The target is a helix-turn-helix protein from Solirubrobacter. The site considered here spans a helix and nearby loops, mixing aromatic side chains with charged ones, and the binder is a 113-residue nanobody.

Target sequence: MRSRTTDHFTRRRNVLLAQHHRDQGWSIAQIAHLLNRAPATIRGYLHDPTGTKAKARKAGYAGICHKCGAPTSGADGKGRAAQHCQRCKPQSRPRWTRETVRGAHRFWRERFGFPASSVDWSGTHARRRGGDALSRYQSARWPSQSVIRRLYGTPAAAVADAFPPEHDEHARS

Starting nanobody: EVQLVESGGGVVQPGGSLRLSCVASRIISRLGFTAWYRQTPGNQRDWLATIGIFGITVYADSVKGRFTVSRDNAKNTVYLQMNSLRPEDTALYYCRDGSTGYWGQGTLVTVSS

Predicted complex (target, then binder):
């Protein structure tokens, strides 16, 4: 990814776009999504707009990709050169976000005709109930209660996000 | 404006295969539950298949066994592999993101001798 994937012209354009959207009130995460960059990269654009600090840091971590032989740059998080180029990095596991949980709730209601409850997304309760409840639980990999607690605090908050009381986004159409 | 881009449509003979792609624009940070639909003129969009973020799939009976949905989370892309295509599979094919309800522009699949 290093020098070839983000030349100084492209980086300068992205710095200006990041600054613009930040001034317009966009979060770091929103800007990262817009520019197809990691949030840390967006913070670097805003904190180190010329890239001088990052360039000095990367120069200290030159390496070779163990899989394809391409040059690597940057650290592995343990003070060594990165062992894989961007293309060869292991793909991280999917993680639930509020957006994907909202989609899970909306997909469940569309398929089954009622909003999922906390017991619908519990393997223990689904197995005890059996029958249709178990079949619905097994129809996909649904967010666990710990995921819901981490992202929303309560199951009710997740339901409220997916189905606003007076203006259900999906029901209005 | 356009939030999802379908591609891979084309003209194919009966019995042939096509692979469609659904790529999210940068505005959609990550495709969640994603569904494929198709539409013929004058008709409603028919649901074909849905895929969750961990790759679990559900199919309509009309395409089960012939169509396969997969995803590549690193590319923020969902695919529809269509095999054993029939003339009645001729339609505009759409993908839809479940979290926002966004639709793609559609990609035309024509199955004809």
């Amino acid at each position: 990814m290093r020098s070839r994937t983000t030349d100084h012209f492209t980086r300068r354009r992205n710095v200006l776009l990041a600054q613009h959207h930040r001034d317009q009130g966009w979060s770091i995460a929103q800007i990262a999504h817009l520019l197809n960059r990691a949030p840390a990269t967006i913070r670097g654009y805003l904190h180190d707009p010329t890239g001088t600090k990052a360039k000095a840091r990367k120069a200290g971590y030159a390496g070779i990709c163990h899989k394809c032989g391409a040059p690597t740059s940057g650290a592995d998080g343990k003070g060594r050169a990165a062992q894989h180029c961007q293309r060869c990095k292991p793909q991280s596991r999917p993680r639930w976000t509020r957006e994907t949980v909202r989609g899970a709730h909306r997909f469940w209601r569309e398929r089954f005709g009622f909003p999922a409850s906390s017991v619908d997304w519990s393997g223990t309760h689904a197995r005890r109930r059996g029958g249709d409840a178990l079949s619905r639980y097994q129809s996909a990999r649904w967010p666990s209660q710990s995921v819901i607690r981490r992202l929303y605090g309560t199951p009710a908050a997740a339901v409220a996000d997916a189905f606003p009381p007076e203006h259900d986004e999906h029901a209005r159409s | 404006e356009v939030q999802l881009v379908e591609s891979g449509g084309g003209v194919v003979q009966p019995g042939g295969s096509l692979r469609l792609s659904c790529v999210a624009s940068r505005i959609i940070s990550r495709l969640g539950f994603t569904a494929w639909y198709r539409q013929t003129p004058g008709n409603q969009r028919d649901w074909l298949a849905t895929i969750g973020i961990f790759g679990i799939t559900v199919y309509a009976d009309s395409v089960k066994g012939r169509f396969t949905v997969s995803r590549d989370n690193a590319k923020n892309t969902v695919y529809l592999q269509m095999n054993s295509l029939r003339p009645e599979d001729t339609a505009l094919y759409y993908c839809r993101d479940g979290s926002t309800g966004y639709w793609g522009q559609g990609t035309l699949v024509t199955v004809s001798s």

All structures and outcomes here are computed predictions for the interface, not measurements. Residues are numbered sequentially along each chain, without an antibody numbering scheme. Each variant is made from, and compared with, the best design so far, called the parent sequence.

## Variant 1: Ser99

What does isoleucine in place of Ser99 do in the binder's CDR3?

Prediction: The mutation is predicted to weaken binding. Serine touches target Glu99 and forms a backbone hydrogen bond to target Arg106, whereas the variant cannot be placed reliably. A branched, oily side chain may fit poorly among these charged neighbors.

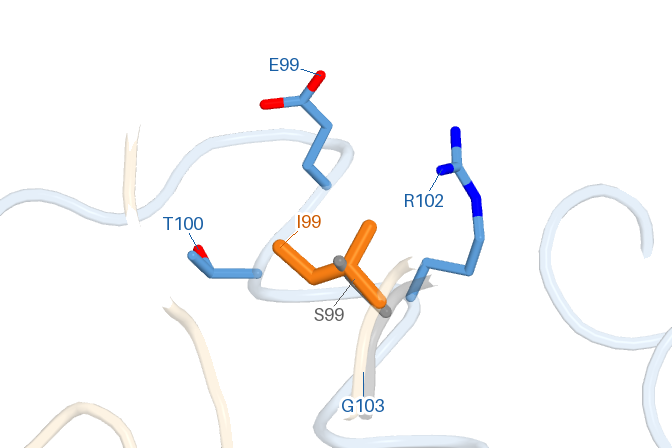
Isoleucine (orange) in place of Ser99 (gray), overlaid on the parent pose, with target Glu99, Thr100, Arg102 and Gly103 in blue. Throughout, dashed lines are the polar contacts of just the one model drawn; a bond that most other predictions lack is treated as absent in the text.

## Variant 2: Thr50 and Arg96

What follows from isoleucine in place of Thr50 in CDR2, with threonine in place of Arg96 in CDR3?

Prediction: Together they are predicted to weaken binding. In the parent, Thr50 rests against target Phe107 and Arg96 forms a salt bridge with target Glu110. The variant's pose is uncertain. Losing the charge pair could matter, but neither mutation is tested alone.

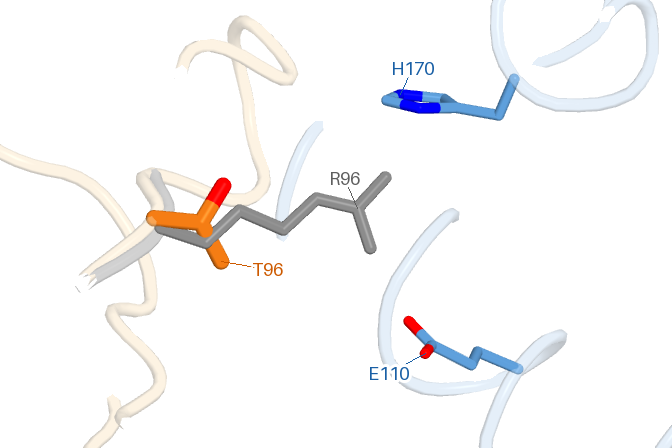
Threonine in place of Arg96, overlaid on the parent pose, with target Glu110 and His170.

## Variant 3: Ile28 and Phe54

How does the binder fare with threonine in place of Ile28 in CDR1 and glycine in place of Phe54 in CDR2?

Prediction: Binding is predicted to weaken. Ile28 has no consistent partner, while Phe54 lies against target Pro94, Trp96 and Arg141. No dependable pose emerges. The missing ring is a plausible cause, though the two effects cannot be separated.

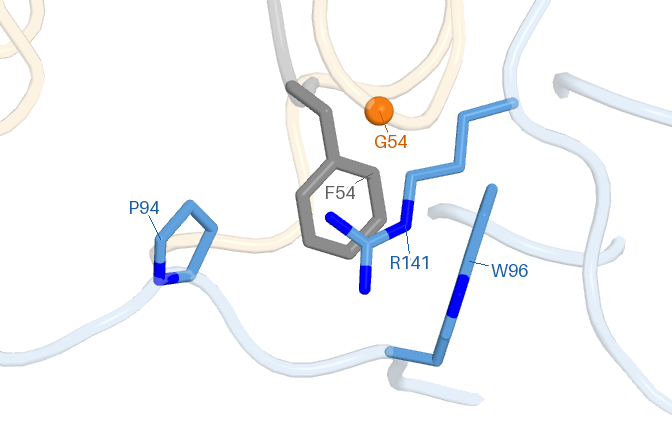
Glycine in place of Phe54, overlaid on the parent pose, with target Pro94, Trp96 and Arg141.

## Variant 4: Phe54

What about glutamine in place of Phe54 as a single mutation?

Prediction: This is also predicted to weaken binding, and the new contacts are unresolved. A flexible, polar amide probably cannot replace the flat face that phenylalanine offers target Pro94 and Trp96.

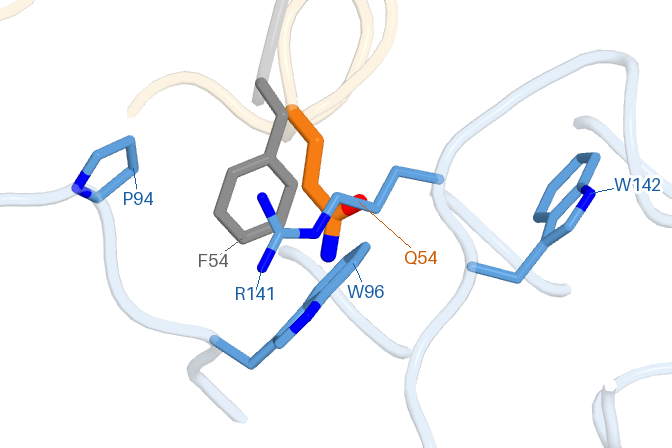
Glutamine in place of Phe54, overlaid on the parent pose, with target Pro94, Trp96, Arg141 and Trp142.

## Variant 5: Leu31

What happens with tryptophan in place of Leu31 in CDR1?

Prediction: Tryptophan here is predicted to weaken binding. Leu31 has no regular contact with the target and the variant has no trustworthy placement, so the contacts do not explain the result.

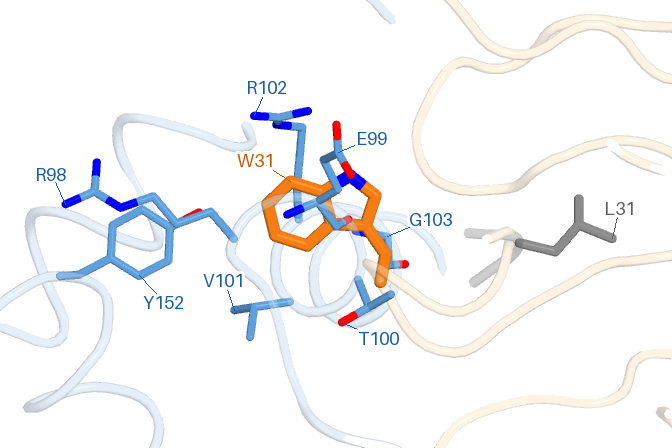
Tryptophan in place of Leu31, overlaid on the parent pose, with target Arg98 through Gly103 and Tyr152.

## Variant 6: Phe54

How does aspartate in place of Phe54 affect the binder?

Prediction: It is predicted to weaken binding. Aspartate could in principle pair with target Arg141, but no reliable pose supports that. The patch around target Pro94 and Trp96 seems to prefer a broad nonpolar partner to a small charged one.

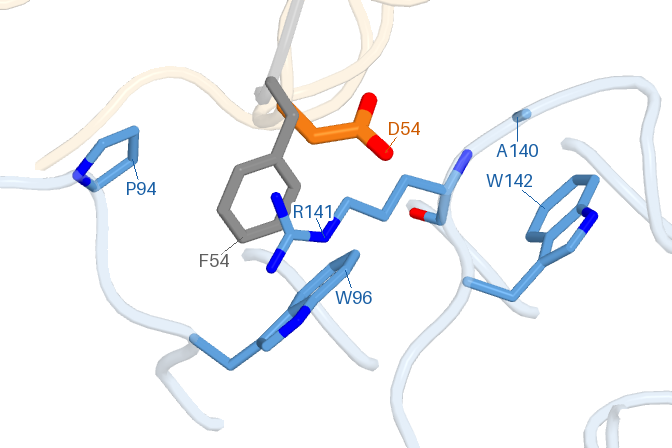
Aspartate in place of Phe54, overlaid on the parent pose, with target Pro94, Trp96 and Arg141.

## Variant 7: Phe33 and Thr50

What comes of alanine in place of Phe33 in CDR1, plus isoleucine in place of Thr50 in CDR2?

Prediction: The pair is predicted to weaken binding. Phe33 nestles among target Trp96, Gly103, Ala104, Phe107, Ala140 and Trp142, and Thr50 also meets Phe107. The variant's placement is unclear. Alanine would probably leave this hydrophobic pocket underfilled, although the isoleucine may contribute too.

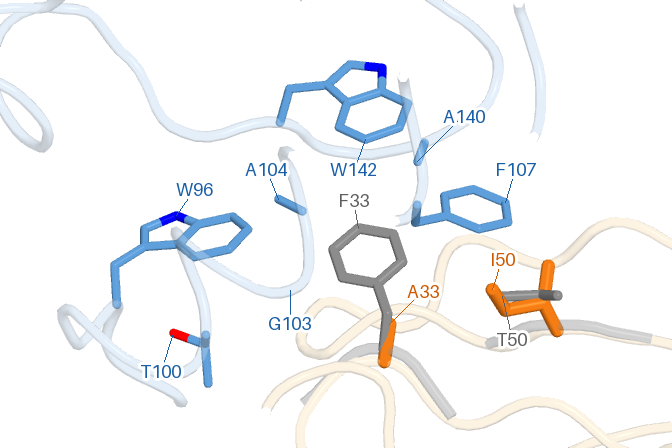
Alanine in place of Phe33 and isoleucine in place of Thr50, overlaid on the parent pose, with target Trp96, Phe107 and Trp142.

## Variant 8: Ile27 and Phe33

What if CDR1 carries methionine in place of Ile27 and tyrosine in place of Phe33?

Prediction: This combination is predicted to weaken binding, and its pose is unsettled. Ile27 makes no lasting target contact, so suspicion falls on the hydroxyl added to the pocket-filling ring, though a double mutation cannot establish that.

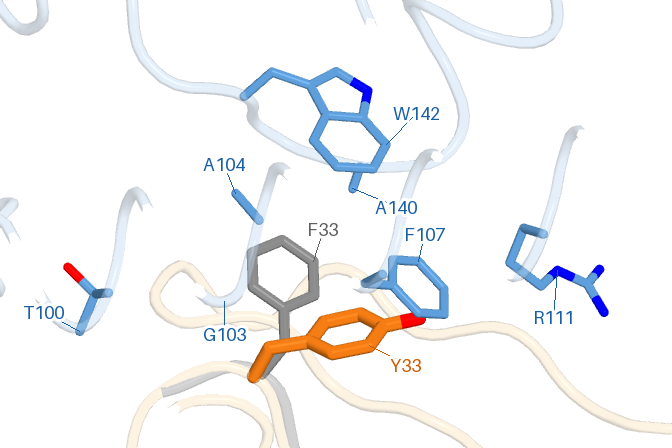
Tyrosine in place of Phe33, overlaid on the parent pose, with target Ala104, Phe107, Ala140 and Trp142.

## Variant 9: Phe33

What does tyrosine in place of Phe33 do alone?

Prediction: By itself, it is predicted to weaken binding. The contacts of Phe33 give way to an uncertain pose. Burying a hydroxyl without a hydrogen-bond partner is costly, which may be the difficulty in this largely nonpolar pocket.

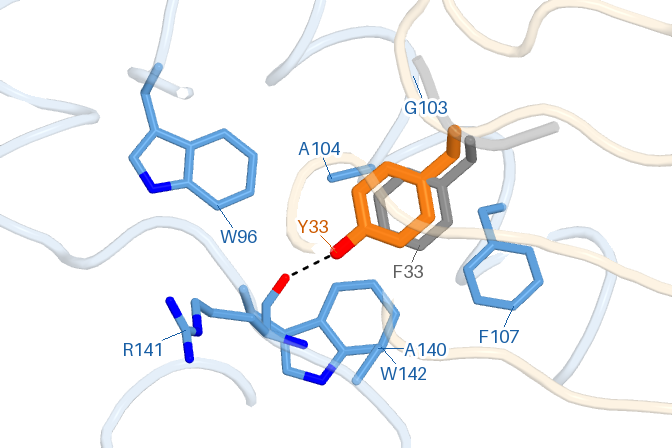
Tyrosine in place of Phe33, with target Trp96, Phe107, Ala140 and Trp142.

## Variant 10: Leu31

How does tyrosine in place of Leu31 in CDR1 compare with the parent sequence?

Prediction: Binding is again predicted to weaken. Leucine has no persistent target contact to lose, and tyrosine cannot be located with confidence. Since tryptophan fares likewise, large rings here may disturb the loop. The starting nanobody remains the parent sequence.

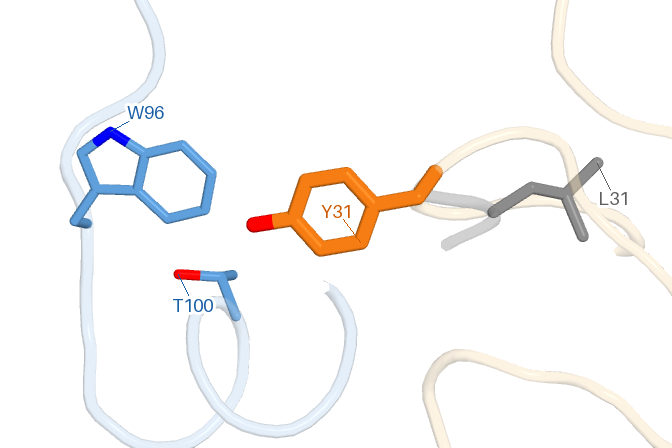
Tyrosine in place of Leu31, with target Trp96 and Thr100.

## Variant 11: Gly98

What is the effect of leucine in place of Gly98 in CDR3?

Prediction: The mutation is predicted to strengthen binding greatly. Glycine only grazes target Gly103 and Arg106. Leucine presses against target Gly103 and Phe107 and makes a backbone hydrogen bond to Arg106, plausibly filling space left open by the helix's glycine.

The pose also shifts. Binder Tyr37 now reaches target Glu110, and binder Trp47 and Val58 meet target Phe107, while binder Phe33 loses touch with target Ala140 and Trp142. Some of the gain may come from this reseating. Leu98 is carried forward.

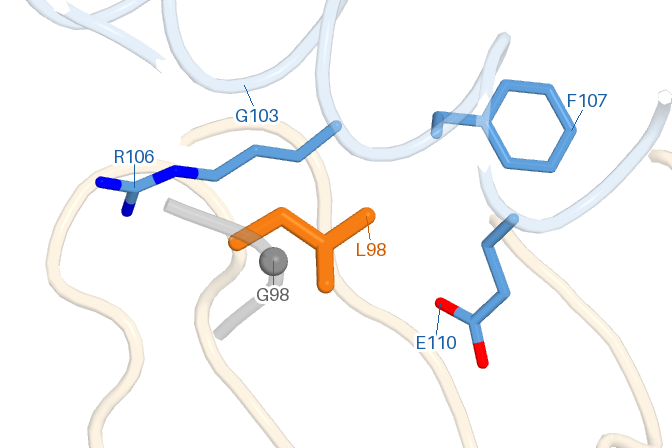
Leucine in place of Gly98, with target Gly103, Arg106, Phe107 and Glu110.

## Variant 12: Ile53 and Ser99

What results from proline in place of Ile53 in CDR2 and glycine in place of Ser99 in CDR3?

Prediction: The two are predicted to strengthen binding. In the parent, Ile53 touches target Pro94, Arg95, Trp96 and Thr100, of which proline keeps only Thr100. Glycine gives up serine's contact with target Glu99, including a hydrogen bond to its backbone, but retains backbone hydrogen bonds to target Arg102 and Arg106. Binder Thr100 now touches target Glu99, and binder Asp97 brings a like charge close to that glutamate.

These contacts do not readily explain the gain. Proline restricts a backbone and glycine frees it, so loop shape may be involved. Neither can be credited alone, and both enter the parent sequence.

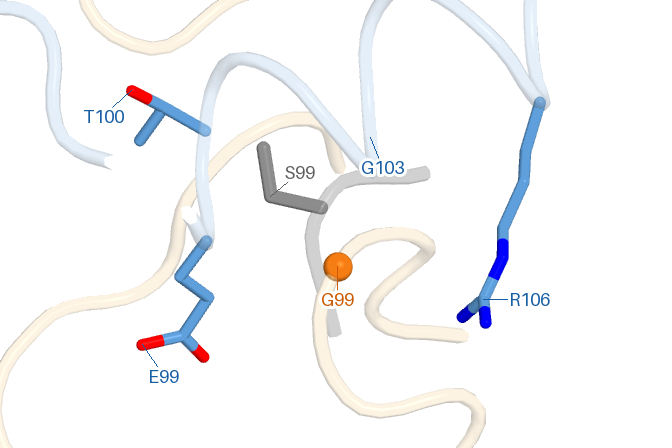
Glycine in place of Ser99, with target Glu99, Thr100, Gly103 and Arg106.

## Variant 13: Gly99

How does the binder respond to isoleucine in place of Gly99?

Prediction: Binding is predicted to weaken sharply. Glycine's backbone hydrogen bonds to target Arg102 and Arg106 can no longer be traced, as the variant lacks a credible pose. Isoleucine loses to both serine and glycine here, suggesting that the loop needs a small residue to approach the helix. Gly99 stays.

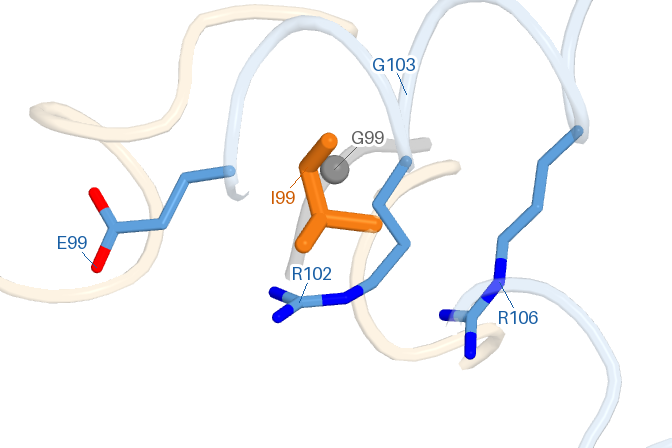
Isoleucine in place of Gly99, with target Glu99, Arg102, Gly103 and Arg106.

## Variant 14: Phe33

What happens with tryptophan in place of Phe33 in CDR1?

Prediction: This mutation is predicted to strengthen binding. Tryptophan keeps the contacts with target Trp96, Gly103, Ala104 and Phe107 and recovers those with Ala140 and Trp142. It also touches target Thr100 and hydrogen-bonds to its backbone. The larger ring appears to span the pocket, with its NH perhaps finding a partner that tyrosine's hydroxyl, tested in an earlier parent, does not. Trp33 is kept.

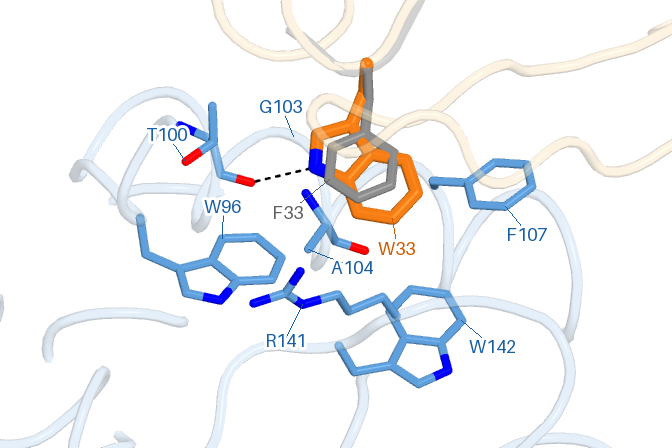
Tryptophan in place of Phe33, with target Trp96, Thr100, Ala104, Phe107 and Trp142.

## Variant 15: Phe54 and Val58

What do tryptophan in place of Phe54 and threonine in place of Val58 do in CDR2?

Prediction: They are predicted to weaken binding substantially. Tryptophan still meets target Pro94 and Trp96 but loses Arg95 and Arg141. Threonine keeps valine's contacts with target Phe107 and Arg111, while binder Trp47 parts from Phe107. A poorly fitting ring, added polarity beside Phe107, or both could be responsible. Neither mutation is kept.

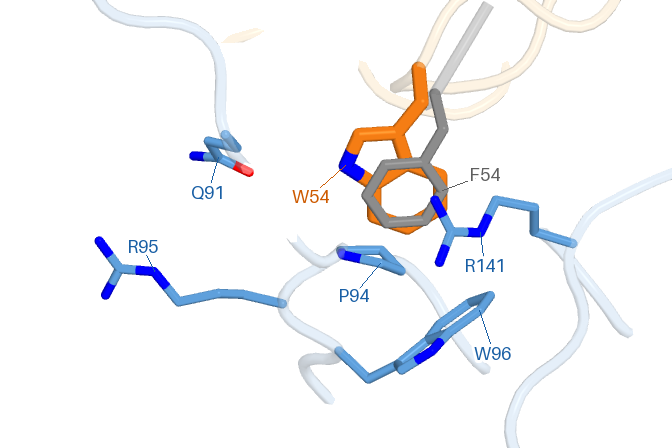
Tryptophan in place of Phe54, with target Pro94, Arg95, Trp96 and Arg141.

## What this target wants

The best design is variant 14, whose Trp33, Pro53, Leu98 and Gly99 together are predicted to strengthen binding greatly over the start, with a confidently modelled interface.

Final nanobody: EVQLVESGGGVVQPGGSLRLSCVASRIISRLGWTAWYRQTPGNQRDWLATIGPFGITVYADSVKGRFTVSRDNAKNTVYLQMNSLRPEDTALYYCRDLGTGYWGQGTLVTVSS

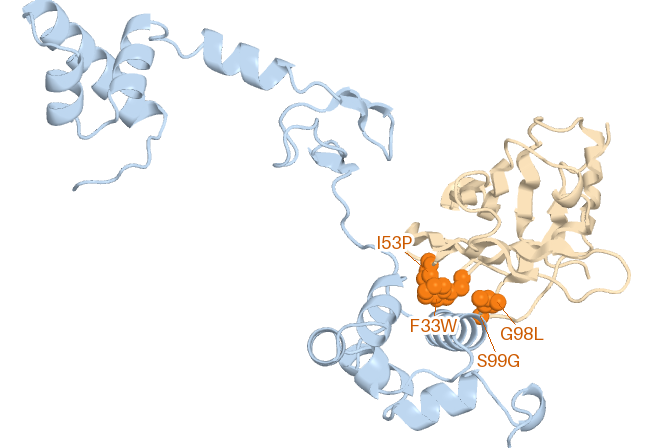
The whole final complex, with the target in pale blue, the binder in pale orange and side chains that differ from the start as orange spheres.

The predictions favor hydrophobic coverage of the surface around target Trp96, Gly103 and Phe107. On the binder, that means tryptophan at 33 to fill the pocket and bond to the target backbone, leucine at 98 against the helix, and phenylalanine at 54 against the loops. Binder Trp47, Thr50 and Val58 surround target Phe107, and binder Tyr37 hydrogen-bonds to target Glu110. Glycine at binder position 99, favored in combination with proline at 53, presents its backbone to target Arg102 and Arg106.

In the binder, the predictions disfavor isoleucine at 99, tyrosine at 33, glutamine or aspartate at 54, and large aromatics at 31. The other rejected mutations appear only in pairs, so their individual effects remain open.